Supplementary Note: Stepwise mutation of a 66-residue minibinder against a bacterial nucleoside 2-deoxyribosyltransferase

The target was a nucleoside 2-deoxyribosyltransferase from Bacillota, an enzyme family that transfers deoxyribose between nucleobases; the sequence used may be one domain of it.

Target sequence: MIYIYNAGPLFSEADQKQRKLEGELLREIGKDHTDFFVANPIDLPLDQTGPLSSQIIFDTDNQHIQKANVFFFELATGDPGTMVELGMAIQRLINKEEIRLYPIFSDLRLIRNSASGIECPVGFNSFVTGSLTYHQIQTYPDFESAYQAFKRSLAASV

Starting minibinder: MTDEERLALTQQVMGESTWYFILEKYGGPEAEEALAATKAKIEELRDRLVAAFPELAPHLDRYMPR

Folding the sequences together gives this model.
Amino acid sequence: MIYIYNAGPLFSEADQKQRKLEGELLREIGKDHTDFFVANPIDLPLDQTGPLSSQIIFDTDNQHIQKANVFFFELATGDPGTMVELGMAIQRLINKEEIRLYPIFSDLRLIRNSASGIECPVGFNSFVTGSLTYHQIQTYPDFESAYQAFKRSLAASV
Amino acid sequence: MTDEERLALTQQVMGESTWYFILEKYGGPEAEEALAATKAKIEELRDRLVAAFPELAPHLDRYMPR
């Protein structure tokens, strides 16, 4: 099964709209693949009538993170929850698991600095960028670029 | 079944299966009816998918309640 986890901040109205759009676009790819699942946390309704504990929220998302073999990460804002999720996926790579990561730095300041001949976003946390560089992971300036690279990877596997 | 219907059912069965394990772990005695209802829903959706797409069975069964 192609099992996608789409990670990124969900706090602002703009973030929520972007994460929903990302889920829709990823599910569109699933129309061409029989065994395809998108874990997009904002699209996964919790059948709860009361407040969720932080433990239940963690365990719910962690169930998907442990099963996913494809990850999308919006990293530009440095969201702490997204950084923990990235670290969990990096540990799976250290353990030699066959997973694919699509890290996104959708901040124009980061993109401009990269265009000046710097391989990683300047001024971003070095442990985060180092974990990606160590594993030779391609980074992307926006979701569209990562999405197209993912689509190309599926077409090449046919 | 259309590709859109297959995708929607797959999304639903996988989401419900994750919710089942959360209810099982955190729901306590009060969740017993909800657990049974969720499991029955998952089995119904899984059976509809596998009837149309038998190749899905080994991929879905990894994630299903026992």

Nothing described here was made or tested in a laboratory: the structures are models, and every binding effect is a prediction.

The modelled site on the target had three neighboring regions. The first was basic and polar, formed by R27, G30 and K31 and the adjoining loop residues H33, T34 and D35. The second was more apolar, with M1, Y3 and F37 beside the strand residue V38. The third was a largely polar helical face containing Q55, D59, T60, Q63 and H64, with D47 and Q48 in a nearby loop. The starting minibinder met this surface with its first and third helices. Along helix 1, D3, E4, R6 and L7 faced the basic region, Q11 and M14 the apolar one, and T18, W19, I22, K25 and Y26 the helical face and nearby loop. From helix 3, E55, L56 and H59 reached T34 and D35, while Y63 contacted M1, Y3 and K67.

Each mutant below was built on the incumbent, the best design up to that point, and compared with it. The starting design was the first incumbent.

Mutant 1. R6K/M14K changed two helix 1 residues. R6 hydrogen-bonded through its side chain to the backbone of target G30, K31, H33 and T34 and packed against T34; M14 lay against target M1, Y3 and F37. The double mutant was predicted to bind far worse, and the incumbent was kept. Neither lysine could be placed reliably in the model. A likely contributor was the charged lysine at position 14, poorly suited to an apolar pocket, but the two mutations were not separated.

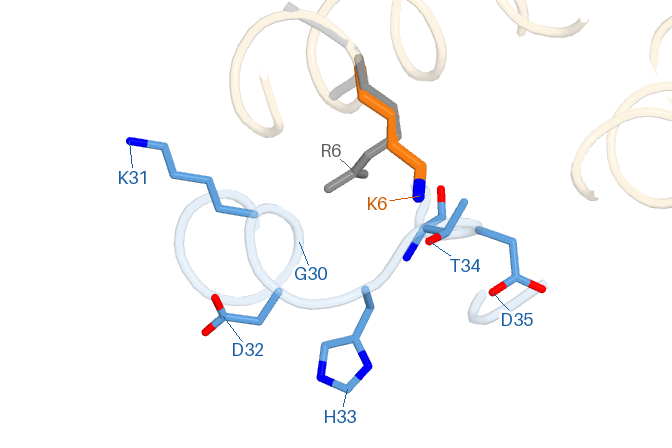
R6K beside target G30, K31, H33, T34 and D35, with the old side chain in gray, the new one in orange, laid onto the earlier pose, and the target in blue. In every panel, a dashed line is a polar contact in that particular model; the text follows the consensus of the predictions, so the two can differ.

Mutant 2. Y26L/L60K paired a change late in helix 1 with one in helix 3. Y26 packed against target Q55, I56 and D59 and hydrogen-bonded to D59, whereas L60 made only slight contact with M1. Predicted binding was far weaker, so the incumbent stayed. The model offered no dependable position for either new residue. Leucine has neither the aromatic ring nor the hydroxyl of tyrosine, which may have mattered, although the part played by L60K is unknown.

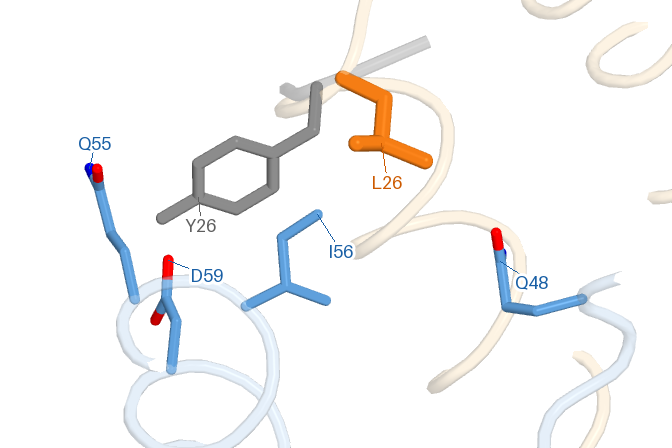
Y26L, laid onto the earlier pose, near target Q48, Q55, I56 and D59.

Mutant 3. L7D/H59Q altered helix 1 and helix 3 together. L7 packed on target R27 and G30; H59 packed on D35 and hydrogen-bonded to it. This mutant was expected to reduce affinity severely and was not adopted. Both replacements lacked a well-defined modelled position. Aspartate carries a charge opposite to that of R27, so simple repulsion from that residue does not account for the result. Loss of leucine's apolar surface is one possible reason, but the pair leaves the responsible mutation open.

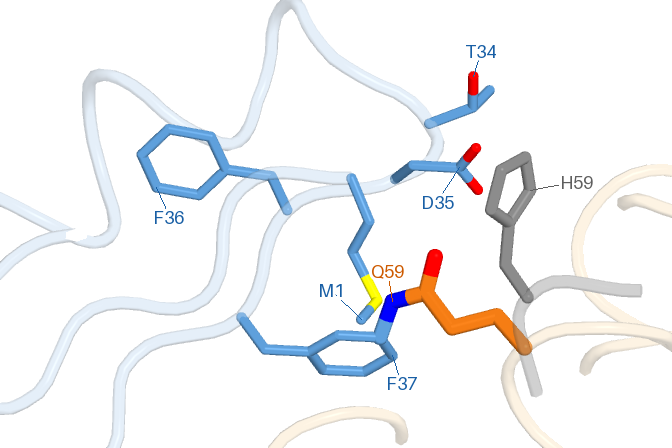
H59Q with target M1, T34, D35, F36 and F37.

Mutant 4. I22H was a single mutation on the helix 1 face that met the target's helical region. I22 packed against target D59 and T60. The mutant was predicted to bind far worse, leaving the incumbent in place. No reliable contacts could be assigned to H22. Histidine is more polar than isoleucine, and the probable cost was the loss of a compact, greasy side chain at this spot.

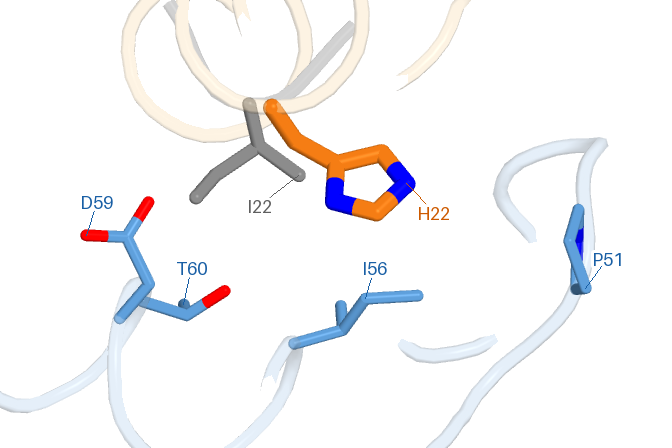
I22H alongside target P51, I56, D59 and T60.

Mutant 5. R6E reversed the charge at position 6, where the arginine side chain hydrogen-bonded to the backbone of target G30, K31, H33 and T34 and packed on T34. Predicted binding became much weaker, and the mutation was rejected. E6 had no trustworthy placement. Unlike arginine, glutamate has no N–H groups in its side chain to offer to backbone carbonyls, which probably explains at least part of the loss.

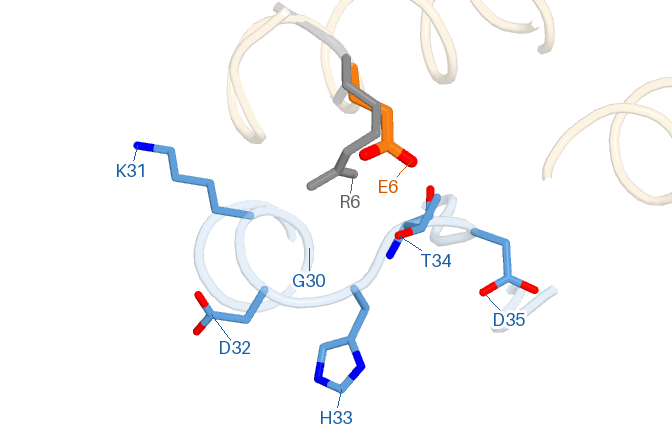
R6E, laid onto the earlier pose, near target G30, K31, D32, H33, T34 and D35.

Mutant 6. D3S/K25R changed the two ends of the helix 1 contact surface. D3 packed on target K31, and K25 formed a salt bridge with target D59. The mutant was expected to enhance affinity, and it became the new incumbent. S3 still packed on K31 and added a side-chain hydrogen bond to its backbone. R25 kept the salt bridge and also packed on D59, while W19 lost its contact with Q48. Arginine's broader charged group may have suited D59, but the gain cannot be divided between the two mutations.

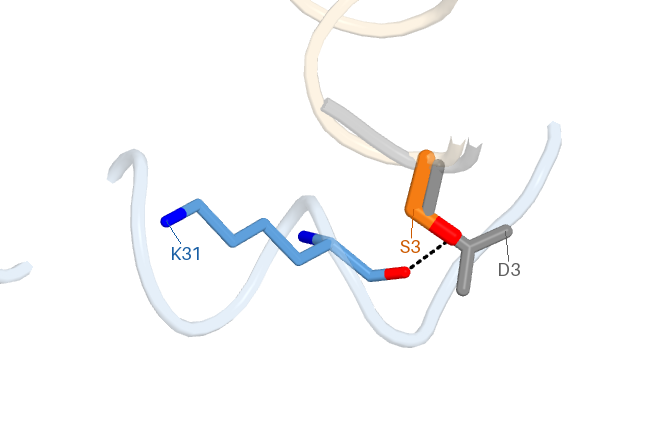
D3S at target K31.

Mutant 7. R6L was made on the D3S/K25R incumbent. There, R6 hydrogen-bonded to the backbone of target G30, K31 and H33 and packed on T34. The leucine mutant was predicted to bind far worse, so R6 was retained. The new side chain could not be positioned with confidence. Leucine is apolar and cannot hydrogen-bond through its side chain, so it probably left those backbone groups unsatisfied.

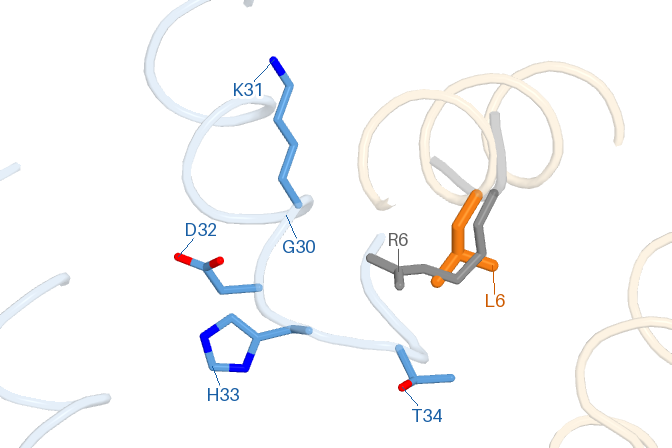
R6L, laid onto the earlier pose, beside target G30, K31, D32, H33 and T34.

Mutant 8. I22N returned to the position where isoleucine packed on target D59 and T60. Predicted affinity fell sharply, and the mutation was not carried forward. Here the new residue did have modelled contacts: N22 hydrogen-bonded to T60 and Q63. Those bonds make the size of the loss hard to explain from contacts alone. The likeliest reading is that a polar amide did not replace the apolar packing of isoleucine.

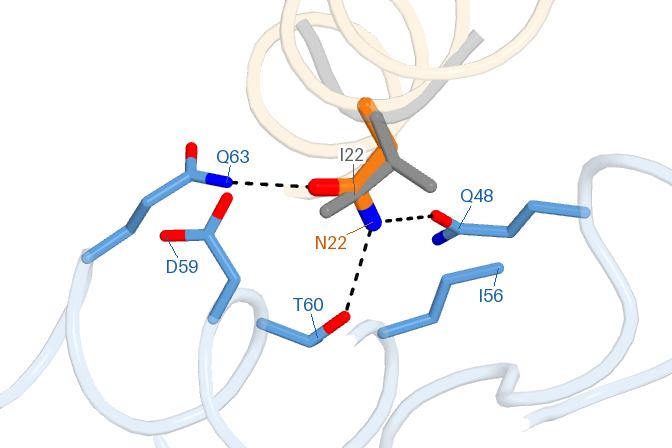
I22N near target Q48, I56, D59, T60 and Q63.

Mutant 9. Q11V removed a polar side chain from the middle of helix 1. Q11 packed on target R27, F37 and V38, and its side chain hydrogen-bonded to the backbone of V38. The mutant was expected to reduce affinity greatly; glutamine therefore stayed. V11 had no dependable modelled contacts. Valine can offer apolar surface but no side-chain hydrogen bond, and that missing bond is the probable reason for the decline.

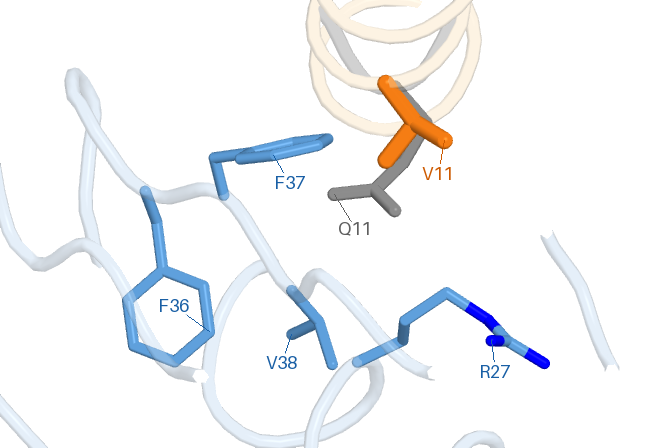
Q11V, laid onto the earlier pose, with target R27, F36, F37 and V38.

Mutant 10. H59S placed a much smaller side chain on helix 3, where H59 packed against target D35 in the incumbent. Predicted binding was stronger, and the mutation was carried forward, so the incumbent now held D3S, K25R and H59S. S59 packed on target M1 and hydrogen-bonded to D35, and W19 regained its packing on Q48. A small hydroxyl-bearing residue appeared to suit this position, perhaps because it could hydrogen-bond to D35 without histidine's bulk.

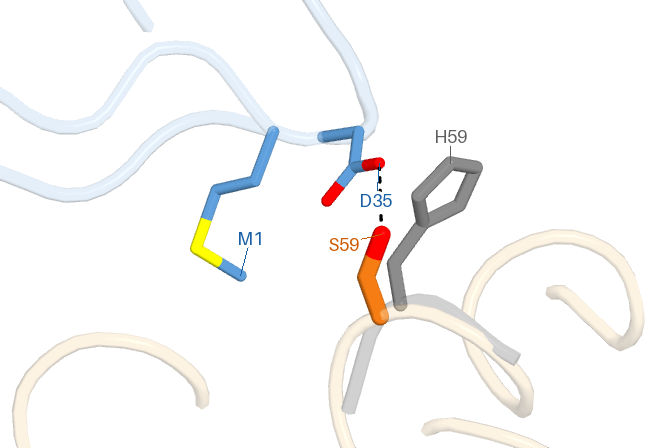
H59S beside target M1 and D35.

Mutant 11. M14S/T18Y changed neighboring parts of the helix 1 surface. M14 lay against target M1, Y3 and F37; T18 packed on T60 and H64. The double mutant was predicted to bind far worse, and the incumbent was unchanged. Neither serine nor tyrosine received a reliable placement. Serine supplies much less apolar surface than methionine, a plausible weakness at position 14, but the bulkier tyrosine could equally have been at fault.

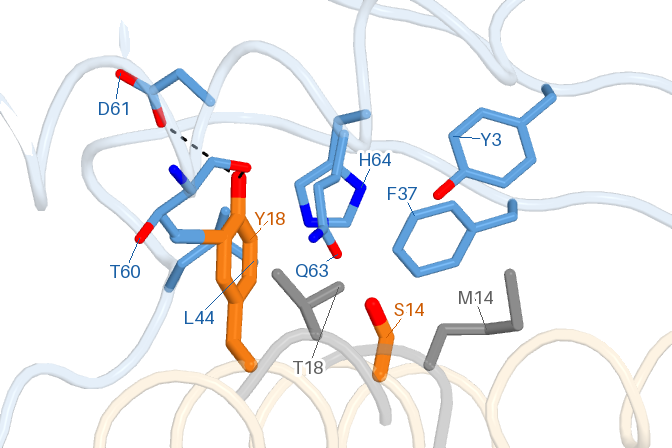
T18Y and M14S near target Y3, F37, L44, T60, D61, Q63 and H64.

Mutant 12. R6A/L60F combined the loss of a long basic side chain with a larger apolar one on helix 3. R6 hydrogen-bonded to the backbone of target G30, K31 and H33 and packed on T34, while L60 only grazed M1. Predicted binding was far weaker, so neither mutation was kept. The model did not settle on a position for either replacement. Alanine cannot form the side-chain hydrogen bonds of arginine, a likely contributor, though the effect of L60F was not isolated.

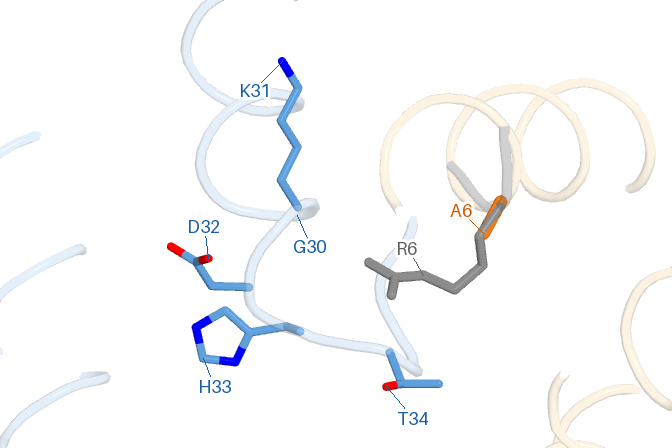
R6A, laid onto the earlier pose, near target G30, K31, D32, H33 and T34.

Mutant 13. L56M exchanged one apolar side chain for another on helix 3. L56 packed on target T34 and D35. Predicted affinity was essentially unchanged, and the incumbent was retained. M56 kept its contact with T34 but no longer packed on D35. The similar size and apolar character of the two residues probably explain why the exchange was tolerated.

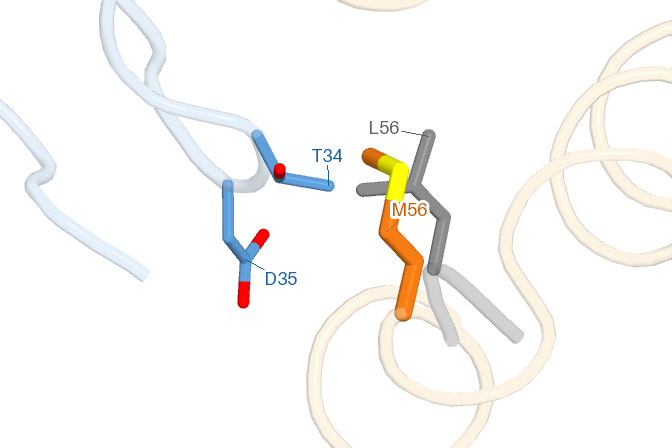
L56M at target T34 and D35.

Mutant 14. E55D shortened an acidic side chain on helix 3 while preserving its charge. E55 packed on target T34. The mutant was predicted to bind about as well as the incumbent, which was left as it was. D55 had no steady contact with the target, while R25 gained packing on D59. The small effect suggests that the contact between E55 and T34 contributed little, although the change at R25 could have offset a loss.

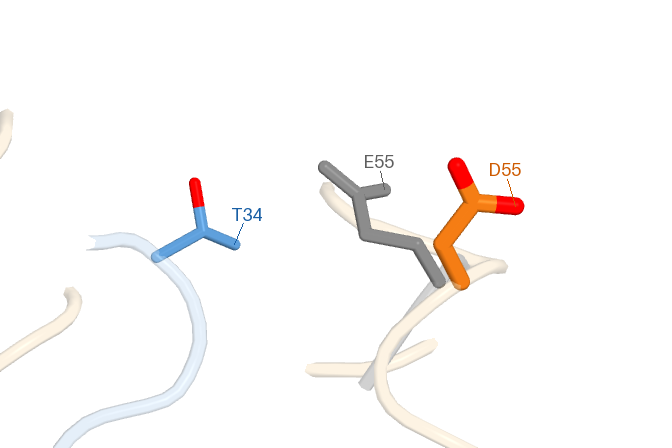
E55D near target T34.

Mutant 15. G15Y introduced a large aromatic side chain in helix 1 between M14 and E16. G15 had no steady contact with the target. The mutation was expected to enhance affinity, and the mutant became the incumbent, adding G15Y to D3S, K25R and H59S. Y15 packed on target F37, P45 and H64, and its side chain hydrogen-bonded to the backbone of V38 and N40. E16 also came close to D47, a like charge. The new aromatic surface, together with a polar hydroxyl, probably outweighed that unfavorable approach.

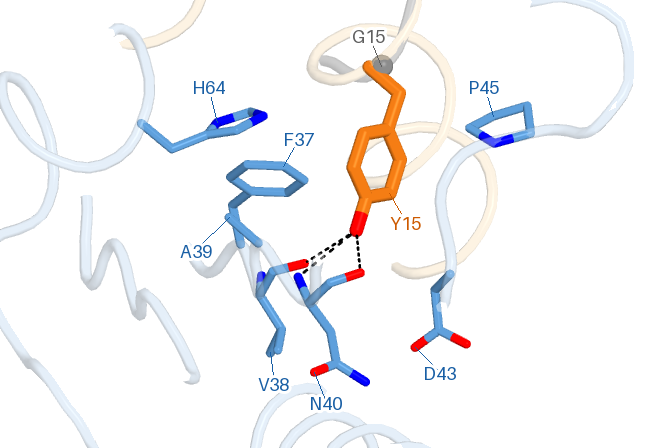
G15Y among target F37, V38, A39, N40, D43, P45 and H64.

Mutant 16. R25H/S59P altered two positions that had changed earlier. R25 formed a salt bridge with target D59; S59 packed on M1 and hydrogen-bonded to D35. The pair was predicted to bind far worse and was discarded. Neither H25 nor P59 had a reliable modelled position. Proline has no side-chain hydroxyl to replace serine's bond to D35, which may have contributed, but R25H was changed at the same time and could also have been responsible.

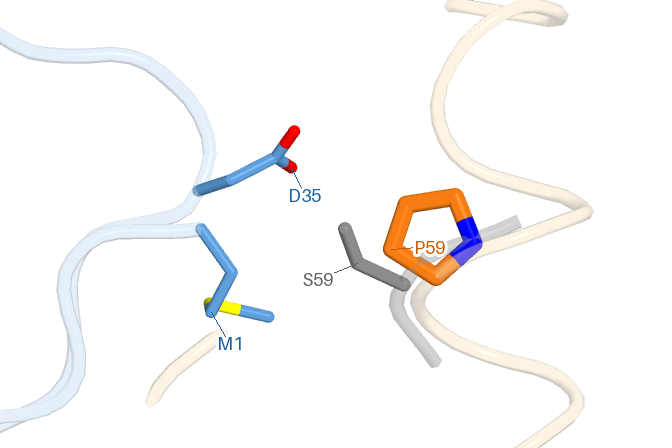
S59P beside target M1 and D35.

Mutant 17. E16P put proline within helix 1. E16 hydrogen-bonded to target Q48 but also lay near the like-charged D47. Predicted binding dropped severely, and E16 was kept. P16 had no well-supported placement. Although the mutation removed an acidic group from near D47, proline tends to disrupt the interior of a helix, and this probably cost more than any electrostatic relief.

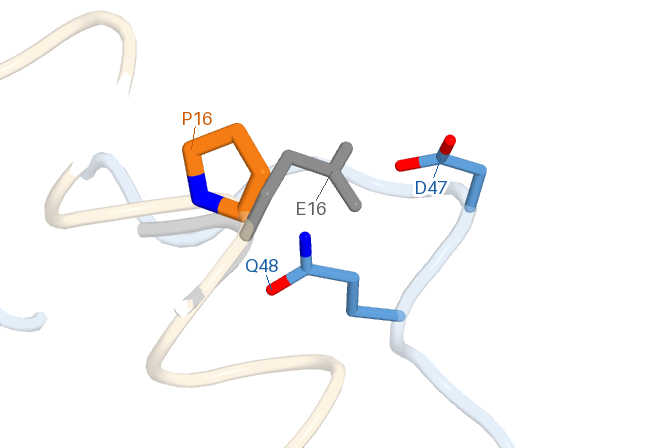
E16P, laid onto the earlier pose, with target D47 and Q48.

Mutant 18. Q11K revisited the glutamine that packed on target R27, F37 and V38 and hydrogen-bonded through its side chain to the backbone of V38. The lysine mutant was predicted to bind worse, a plain loss, and the incumbent was retained. K11 still packed on F37 but lay close to the like-charged R27. L7 gained packing on K31, while Y15 lost its hydrogen bond to the V38 backbone. Repulsion between K11 and R27 is a likely reason for the decline.

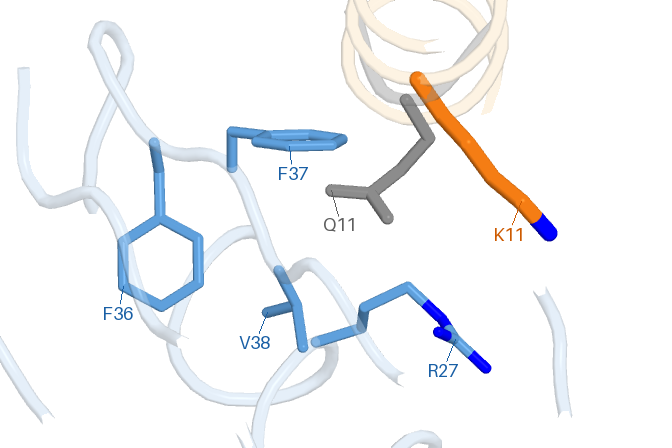
Q11K near target R27, F36, F37 and V38.

Mutant 19. T18E replaced a small neutral side chain with a longer acidic one. T18 packed on target T60, Q63 and H64. The mutant was expected to bind far more weakly, and threonine was kept. E18 could not be placed reliably. The added length and negative charge were probably a poor match for a position occupied by a compact, neutral side chain, though the model does not show which property mattered more.

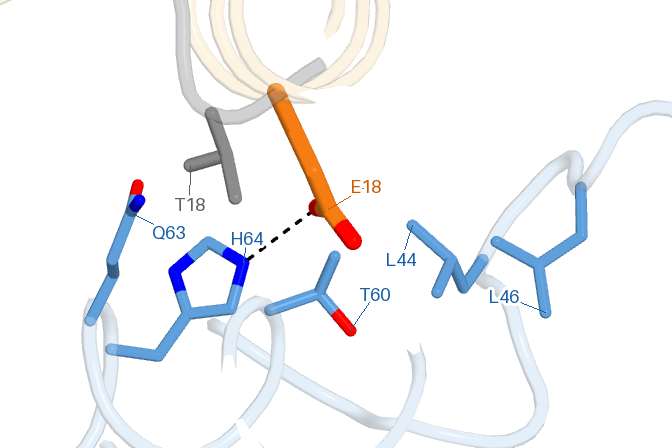
T18E with target L44, L46, T60, Q63 and H64.

The overall best design was therefore the starting minibinder carrying D3S/G15Y/K25R/H59S. It was predicted to bind far better than the starting design, with a confidently modelled interface.

Final minibinder: MTSEERLALTQQVMYESTWYFILERYGGPEAEEALAATKAKIEELRDRLVAAFPELAPSLDRYMPR

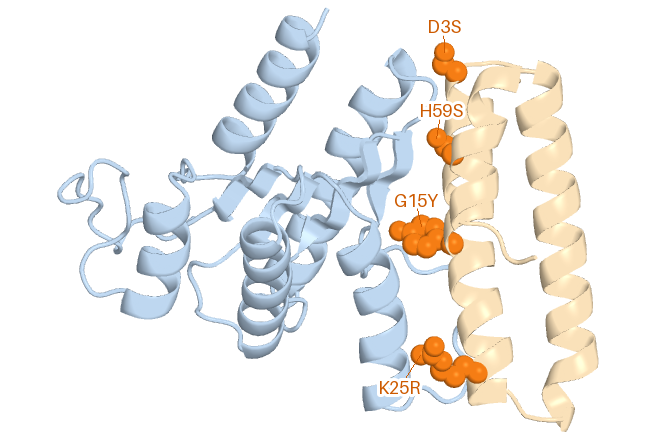
The whole final complex, with the target in pale blue, the binder in pale orange, and the side chains that differ from the start shown as orange spheres.

Taken together, the predictions favored a binder whose first helix carried most of the interface and matched each region of the target in turn. Against the basic region and its loop, position 6 called for arginine. Glutamate and leucine each failed there alone, and lysine and alanine failed in combinations, so positive charge by itself may not be enough; the arginine's hydrogen bonds to the target backbone appear central. At position 11, a neutral side chain able to hydrogen-bond to V38 was favored over apolar valine or positively charged lysine.

Beside these, the predictions favored a large aromatic residue with a hydroxyl at position 15, where tyrosine reached F37, P45 and H64. Position 22 favored apolar isoleucine over histidine or asparagine, and position 18 favored compact, neutral threonine over glutamate. Proline at position 16 is best avoided. An apolar residue at positions 7 and 14 and tyrosine at 26 remain sensible choices, but their replacements were tested only alongside other mutations.

On helix 3, small, polar serine was preferred to histidine at position 59, near M1 and D35. Position 56 accepted leucine or methionine, and position 55 accepted glutamate or aspartate, so neither seems a promising place to look for large gains. Serine at position 3 and arginine at position 25, facing K31 and D59, were favored as a pair; their separate contributions remain unknown, as does the effect of changing L60. Y63 and W19 also touched the target but were never varied, so their importance is untested even by prediction.